# Designing a minibinder against a MazF family regulator from Nitrospirota

A loop phenylalanine, next to two leucines, marks this site on a MazF family transcriptional regulator from Nitrospirota.

Target sequence: MTSYDRGDVVLATLPFSGLTGIKQRPAVVVSAPHPSVDLLLLPPTSKLEHLQLGEFALADWKAAGLLFPSAIKRGLFTLDSARINRRFGRLTTADQEGLNRALRLWLGL

Starting design, a 77-residue minibinder: GEAELEEEMARIIRGAKSKKEAKKAIVKAFRELGLGDIKSPEPREAYIQYFVWVDYKFEDEPETESNEAEVERLVNQ

Here is the predicted structure of the unmutated complex.
């Protein structure tokens, strides 16, 4: 069983809302390792405009394994780890610190 | 090599105006590079990967089929 750590950037298979099939997209693991197979994920976005409170552009999307400049925007999902296809990379320490700040803000911690 | 392919695919995707345009351009580029045969696993996996990046870049456009099915359909036309 492959273990995923907080800050890993993975390719995840997410269901679409509405009408159609399942697509793969990048996501950041935000949960600590846990005996349960469920992960908390935050999909980044390639849309860098109009970032709101807590949202930020990654300083190093290349280290994360992303092909384009990317931002962290609000939006958390739970997902079975079996839906992770592969690992692209990992957020740098600085970008993980940005993510931690965003999560504290969004979760009221 | 792989880095050069990645740079070219990124350029194609940045220059396209839609998912459809980007994916058609990727298919054309792969054929010109001799990577058009998706019966081989390496070209097939590469198509899927860059279709994922197209979907990421154009994430506001709707999705109607799996990445695998879409590659099969577009490459075999």
């Amino acid at each position: 069983m492959t273990s995923y750590d907080r800050g890993d950037v993975v390719l995840a298979t997410l269901p679409f809302s509405g009408l159609t099939g399942i697509k793969q997209r990048p996501a950041v693991v935000v949960s600590a390792p846990h005996p349960s197979v469920d992960l908390l994920l935050l999909p980044p976005t390639s849309k860098l405009e109009h970032l709101q409170l807590g949202e930020f552009a990654l300083a190093d999307w290349k280290a994360a394994g992303l092909l384009f400049p990317s931002a962290i925007k609000r939006g958390l999902f739970t997902l079975d780890s079996a839906r992770i296809n592969r690992r692209f990379g990992r957020l740098t320490t600085a970008d993980q610190e940005g993510l931690n700040r965003a999560l504290r803000l969004w979760l009221g911690l | 090599g792989e880095a050069e392919l990645e740079e070219e695919m990124a350029r194609i995707i940045r220059g396209a105006k839609s998912k459809k345009e980007a994916k058609k351009a990727i298919v054309k580029a792969f054929r010109e590079l001799g990577l058009g045969d998706i019966k081989s696993p390496e070209p097939r996996e590469a198509y899927i990967q860059y279709f994922v990046w197209v979907d990421y870049k154009f994430e506001d456009e709707p999705e109607t089929e799996s990445n695998e099915a879409e590659v099969e359909r577009l490459v075999n036309q």

All structures and outcomes here were computed, with a model's assessment of the interface standing in for any experiment.

That phenylalanine, target Phe68, formed a hydrophobic patch with Pro26, Leu66, Leu67 and Phe88, which the binder's first and third helices covered. The binder's acidic loop after helix 3 faced target Lys23, Arg25 and Lys47. Below, edited residues always belong to the binder.

## Round 1

Tyr56 went to Trp and Glu59 to Asp. The tyrosine had packed against target Pro26 and Pro44 through Ser46, hydrogen bonding to Thr45, Ser46 and Ser70. The glutamate had formed a salt bridge with target Arg25 and a hydrogen bond with Thr45.

Predicted affinity fell sharply. Trp56 touched more residues but lost the hydrogen bonds, and Asp59 only grazed target Arg25 and Lys47. The larger ring may have fitted poorly, or the shorter acid lacked reach.

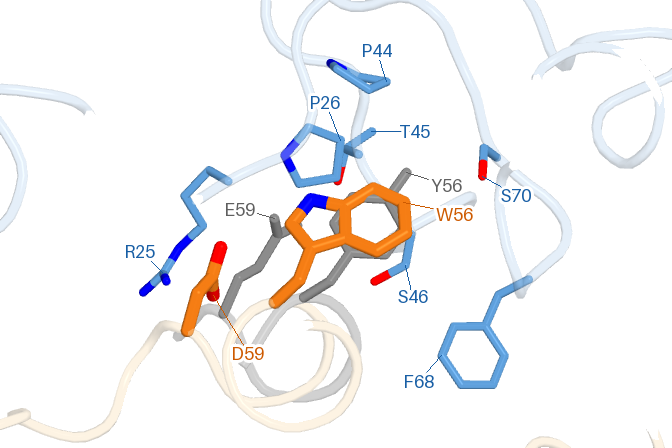
Tyr56 to Trp and Glu59 to Asp, with old side chains gray, new ones orange and target residues, including Arg25, Thr45 and Ser70, blue. In every panel, a dashed line is a polar contact in that particular model; the text goes by what most predictions agree on, which may be fewer bonds.

## Round 2

The edits were Tyr56 to Met, Lys57 to Asn, Glu59 to Tyr and Glu63 to Trp. Tyr56 and Glu59 had met target Thr45, Lys57 had rested on Phe68, and Glu63 had paired with Lys23.

The variant badly underperformed in silico and could not be placed reliably. Removing two acids opposite a basic surface plausibly contributed.

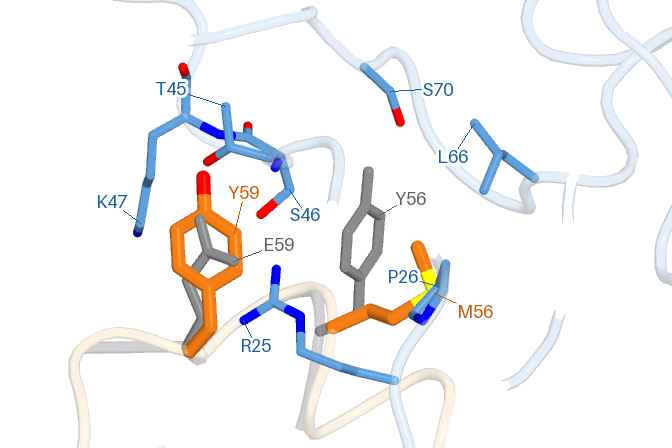
Tyr56 to Met and Glu59 to Tyr, overlaid on the earlier pose near target Arg25, Thr45 and Lys47.

## Round 3

Ile13 became Val, Tyr56 Ser, Glu65 Asp and Asn67 Thr. Ile13 had touched target Phe68 and Tyr56 Pro26, while Glu65 and Asn67 had hydrogen bonded to Lys23 and Gln24 respectively.

Predicted affinity decreased, and the binder sat differently. Val13 lost steady contact, Asp65 barely reached the target, and Thr67 bonded to target Gln24 through its backbone. Ser56 offered only a hydrogen bond to target Ser46. Smaller side chains probably left the interface underfilled.

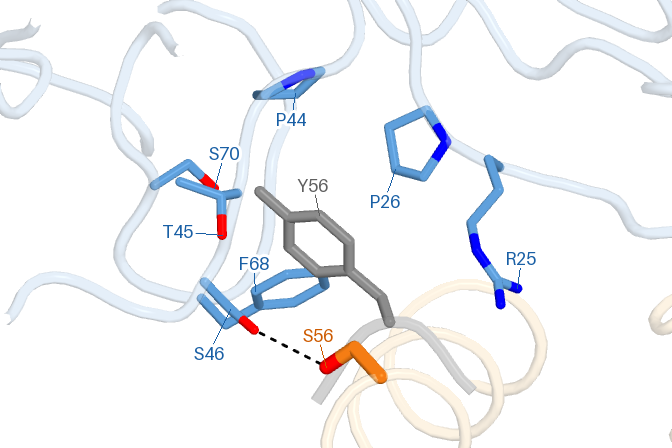
Tyr56 to Ser beside target Pro26, Pro44, Ser46 and Ser70.

## Round 4

This round changed Glu59 to Ile, Asp60 to His, Glu63 to Gly and Glu68 to Ala. The first three had formed salt bridges with target Arg25, Lys47 and Lys23 respectively, and Glu68 had hydrogen bonded to Gln24.

Predicted affinity dropped steeply, leaving no dependable binding geometry. Losing four carboxylates likely spoiled the charge match, though no single loss could be blamed.

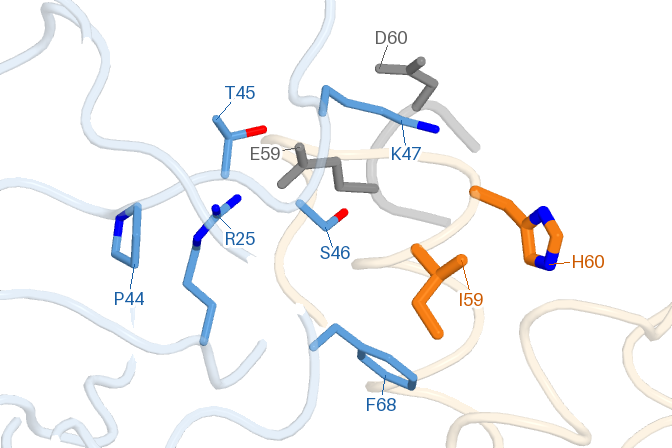
Glu59 to Ile and Asp60 to His, superimposed on the earlier pose by target Arg25 and Lys47.

## Round 5

Ala10 went to Trp, Arg14 to Val, Asp60 to Gln and Thr64 to Asn. In that order, they had packed against target Leu67, leaned on Phe68, paired with Lys47 and brushed Thr20.

The result underperformed by a wide margin in silico, with its placement uncertain. Tryptophan may have been too bulky for an alanine's space, and glutamine could not replace the lost charge.

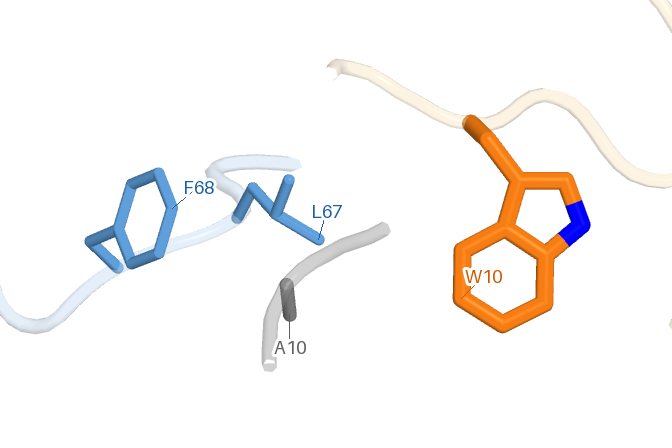
Ala10 to Trp, laid over the earlier pose next to target Leu67 and Phe68.

## Round 6

The edits were Ile13 to Leu, Tyr56 to His, Asp60 to Lys and Glu68 to Met. The old residues had contacted target Phe68, the pocket between Pro26 and Ser70, Lys47 and Gln24, respectively.

A large decrease in predicted affinity followed, and the model found no convincing arrangement. Lys60 may have repelled target Lys47, while the more polar histidine may have suited the proline-lined pocket poorly.

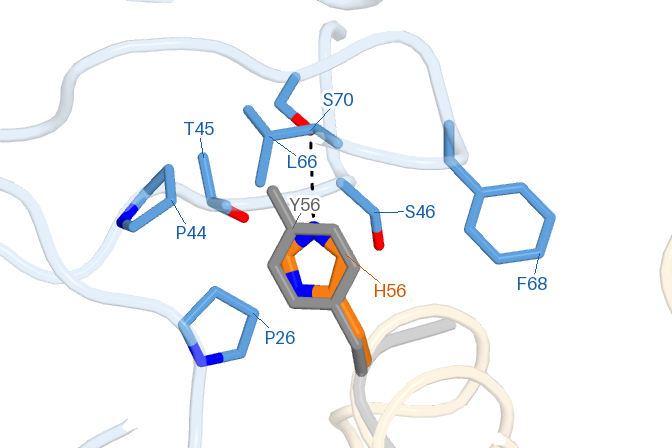
Tyr56 to His among target Pro26, Pro44, Thr45 and Ser70.

## Round 7

Tyr56 became Leu, Asp60 Glu, Thr64 Ser and Asn67 Gln. Tyr56 had occupied its pocket, Asp60 had paired with target Lys47, Thr64 had skimmed Thr20, and Asn67 had bonded to the Gln24 backbone.

Predicted affinity was about unchanged, and the edits were not kept. Leu56 packed against target Pro26, Pro44 and Phe68 and retained the backbone bond to Ser46. Glu60 and Gln67 preserved their predecessors' bonds, while Ser64 made no steady contact. Binder Arg14, Gln49 and Val52 gained contacts, whereas Asp55 and Glu59 lost salt bridges. Apparently the tyrosine's hydroxyl was dispensable in this combination.

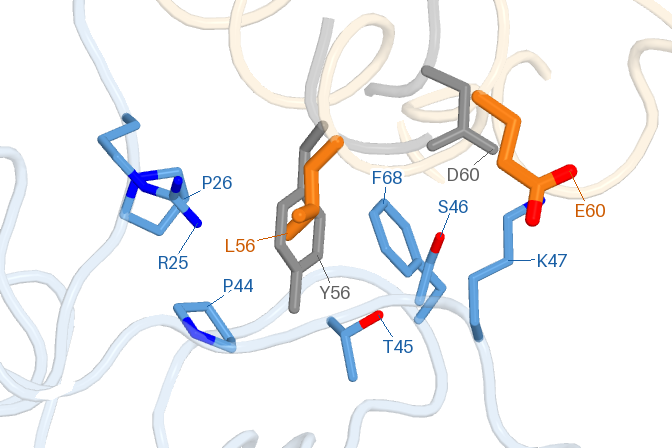
Tyr56 to Leu and Asp60 to Glu near target Pro26, Pro44, Lys47 and Phe68.

## Round 8

This round changed Val52 to His, Trp53 to Leu, Glu59 to Gln and Thr64 to Gln. Trp53 had spanned the whole hydrophobic patch, and Glu59 had paired with target Arg25. Val52 and Thr64 had made only glancing contacts.

The variant underperformed in silico, and its pose shifted. Leu53 reached only target Pro26 and Phe88, and helix 1 lost its packing on Leu67 and Phe68. His52 hydrogen bonded to target Gln24, Gln59 to Thr45 and Ser46, and Gln64 had no steady partner. The new bonds seemingly could not offset the lost hydrophobic coverage and salt bridge.

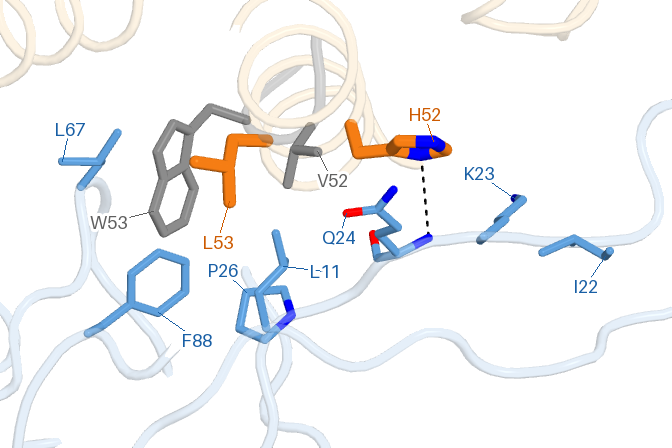
Trp53 to Leu and Val52 to His facing target Gln24, Pro26, Leu67 and Phe88.

## Round 9

Arg14, which had lain against target Phe68, went to Leu. Glu65, whose backbone had bonded to target Lys23, went to Asp.

The variant performed on a par with the best design so far in silico and was set aside. Leu14 still packed on target Phe68, suggesting that arginine's hydrocarbon stem mattered more than its charge. Asp65 lost steady contact, and binder Glu70 lost its salt bridge, at no evident net cost.

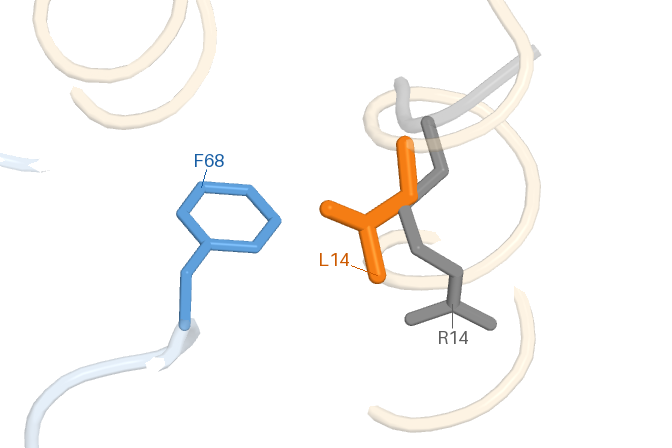
Arg14 to Leu against target Phe68.

## Round 10

Ala10, next to target Leu67, became Val. Ser66, which had just brushed target Ile22 and Lys23, became Leu.

Predicted affinity went down. Val10 still touched target Leu67, but Leu66 found no steady partner, and binder Glu65 and Glu70 lost their bonds to target Lys23. Either valine crowded a tight spot or leucine disturbed the loop, and the contacts could not settle which.

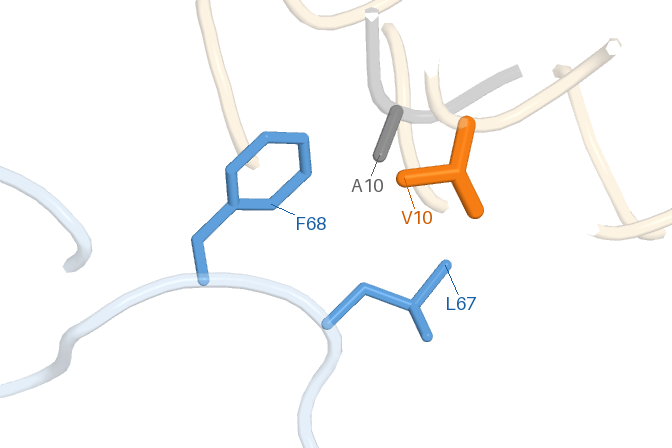
Ala10 to Val beside target Leu67 and Phe68.

## Round 11

The edits were Glu6 to His, Ile13 to Glu, Tyr56 to Phe and Glu59 to Leu. Glu6 and Ile13 had packed on target Leu67 and Phe68 respectively, and the other two had hydrogen bonded to Thr45.

In silico this variant underperformed severely, yielding no trustworthy complex. Placing a charge against target Phe68 while removing one opposite Arg25 probably mismatched both surfaces.

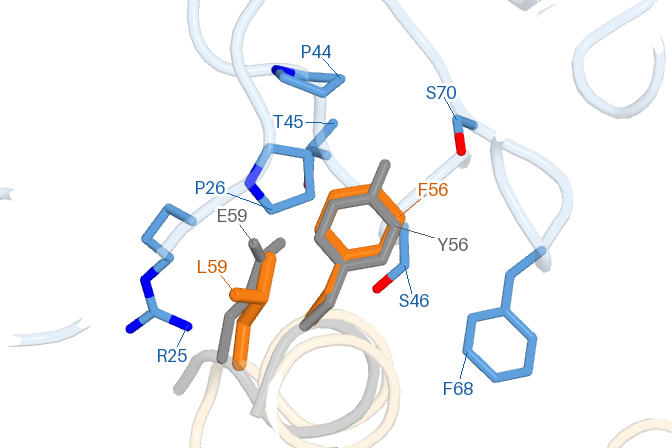
Tyr56 to Phe and Glu59 to Leu near target Arg25, Thr45 and Ser70.

## Round 12

Binder Lys23, in helix 2, went to Leu, and Tyr56 went to Ile. The lysine had sat near a like charge, the target's own Lys23, and the tyrosine had filled the pocket by target Pro26.

Predicted affinity decreased greatly, and the binder's position became unclear. Since leucine had been tolerated at position 56, isoleucine's branching near the backbone may have fitted poorly. The lysine edit could also have been responsible.

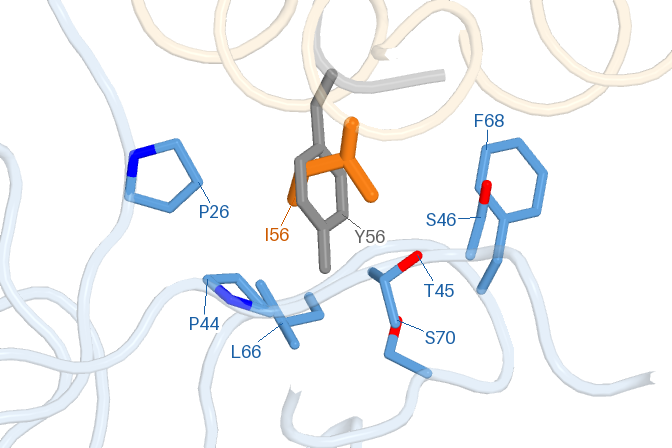
Tyr56 to Ile amid target Pro26, Pro44, Phe68 and Ser70.

## Round 13

Glu68 and Glu70, in helix 4, each became Met. The former had hydrogen bonded to target Gln24, and the latter had paired with target Lys23.

Predicted affinity held level, so the starting design stayed. Neither methionine contacted the target steadily, and binder Asp55 also lost its salt bridge. These polar contacts apparently contributed little, perhaps because water competed for them.

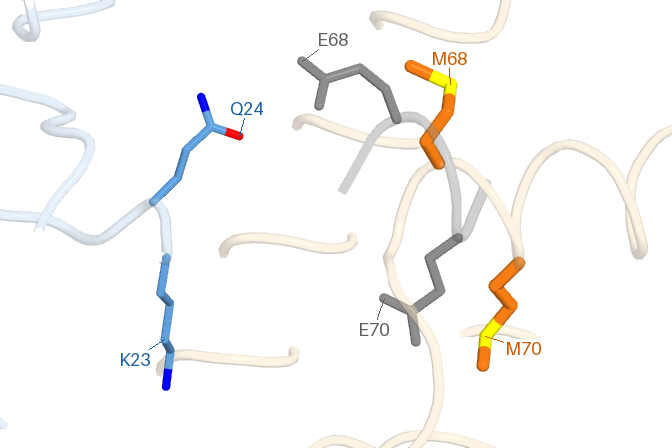
Glu68 to Met and Glu70 to Met near target Lys23 and Gln24.

## Round 14

Ala16, in a loop, went to Ser, and Pro43, in helix 3, went to Asn. Neither had touched the target consistently.

The variant outperformed the starting design in silico and became the best design so far, carrying both edits forward. The new residues made no steady target contacts either, so contacts did not explain the gain. An effect on the binder's own fold was possible.

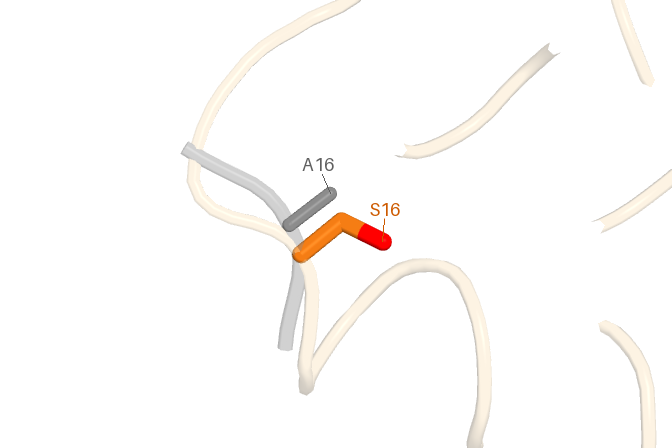
Ala16 to Ser, with no target residue near enough to be drawn.

## Round 15

This round changed Trp53 to Tyr, Asp55 to Val, Asp60 to Ile and Glu63 to Ala. In the updated design, Trp53 had covered the hydrophobic patch, Asp55 and Glu63 had contacted target Lys23, and Asp60 had grazed Lys47.

Against that design, predicted affinity fell heavily, and no reliable pose emerged. The smaller ring and the removal of three acids could both have contributed.

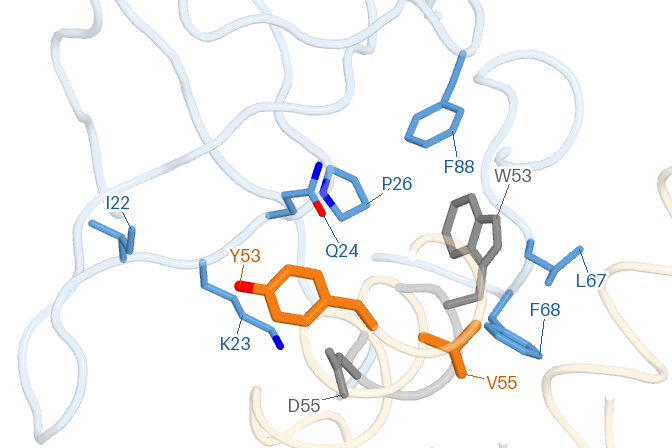
Trp53 to Tyr and Asp55 to Val, overlaid on the earlier pose by target Lys23, Pro26 and Phe68.

## Round 16

Asp55 became Phe, Tyr56 His, Glu59 Lys and Glu63 Asp. Asp55 and Glu63 had met target Lys23, while Tyr56 and Glu59 had hydrogen bonded to Thr45.

The variant greatly underperformed the best design so far in silico and could not be confidently positioned. Lys59 would have brought positive charge toward target Arg25 and Lys47, a likely penalty alongside the lost tyrosine and Asp55.

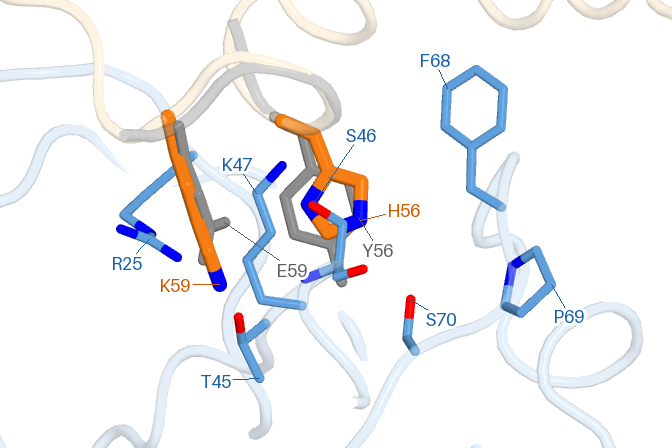
Tyr56 to His and Glu59 to Lys, superimposed on the earlier pose near target Arg25, Thr45 and Lys47.

## Round 17

The edits were Gln49 to Leu, Tyr50 to Phe, Glu63 to Asp and Asn67 to Leu. Gln49 had packed on target Phe88, Tyr50 on Leu67 and Glu63 on Lys23, which Asn67 had scarcely reached.

Predicted affinity increased, and all four edits were kept. Leu49 packed against target Arg86 and Phe88, Phe50 stayed on Leu67, Asp63 formed a salt bridge with Lys23, and Leu67 of the binder rested on target Gln24. Binder Lys19 came near target Lys23, a like charge. More hydrophobic packing and the salt bridge plausibly helped, though no edit was tested alone.

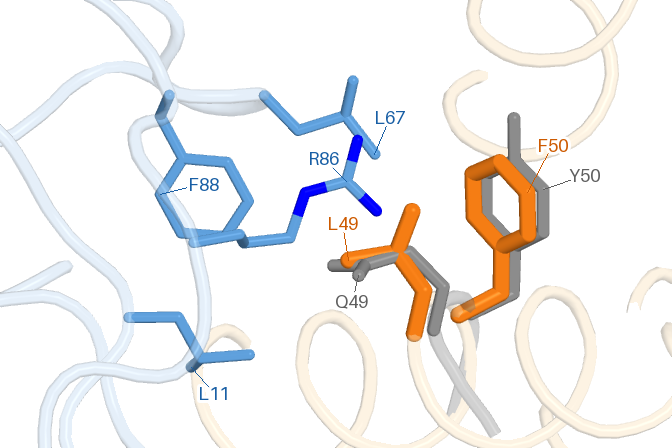
Gln49 to Leu and Tyr50 to Phe facing target Leu11, Leu67, Arg86 and Phe88.

## What this target wants from a binder

The best design overall combined the edits of rounds 14 and 17. It far outperformed the start in silico, with a confidently predicted interface.

Final sequence: GEAELEEEMARIIRGSKSKKEAKKAIVKAFRELGLGDIKSPENREAYILFFVWVDYKFEDEPDTESLEAEVERLVNQ

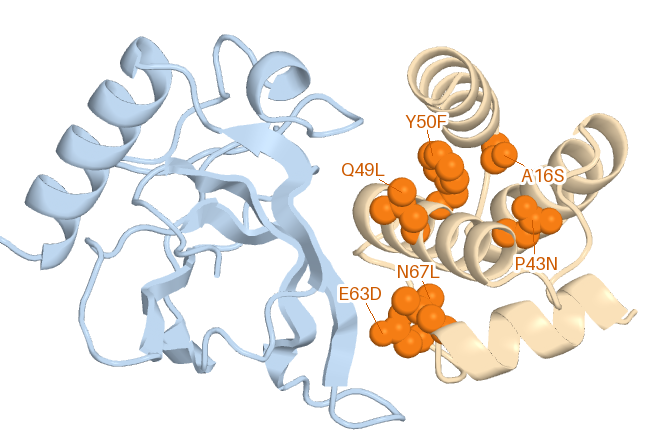
The final complex, with the target pale blue, the binder pale orange and side chains that differ from the start as orange spheres.

The predictions favored broad coverage of the target's hydrophobic patch, with binder Trp53 at its center and Leu49 and Phe50 alongside. From helix 1, they favored a small Ala10 against target Leu67, and Ile13 plus a hydrocarbon-rich side chain at position 14 against target Phe68. Binder Tyr56 supplied both packing and hydrogen bonds in the pocket by target Pro26 and Pro44 through Ser46. Only leucine replaced it without a predicted loss.

Opposite target Arg25, Lys47 and Lys23, the predictions favored acids: glutamate at binder position 59, aspartate or glutamate at 60, and aspartate at 63 in the final combination. Helix 4 was more permissive, accepting leucine at 67 and methionine at 68 and 70.

Because edits came in groups, individual preferences remain inferences. On that footing, the predictions argued against shrinking binder Trp53, enlarging Ala10, placing a charge at position 13, and stripping or reversing the loop's negative charge.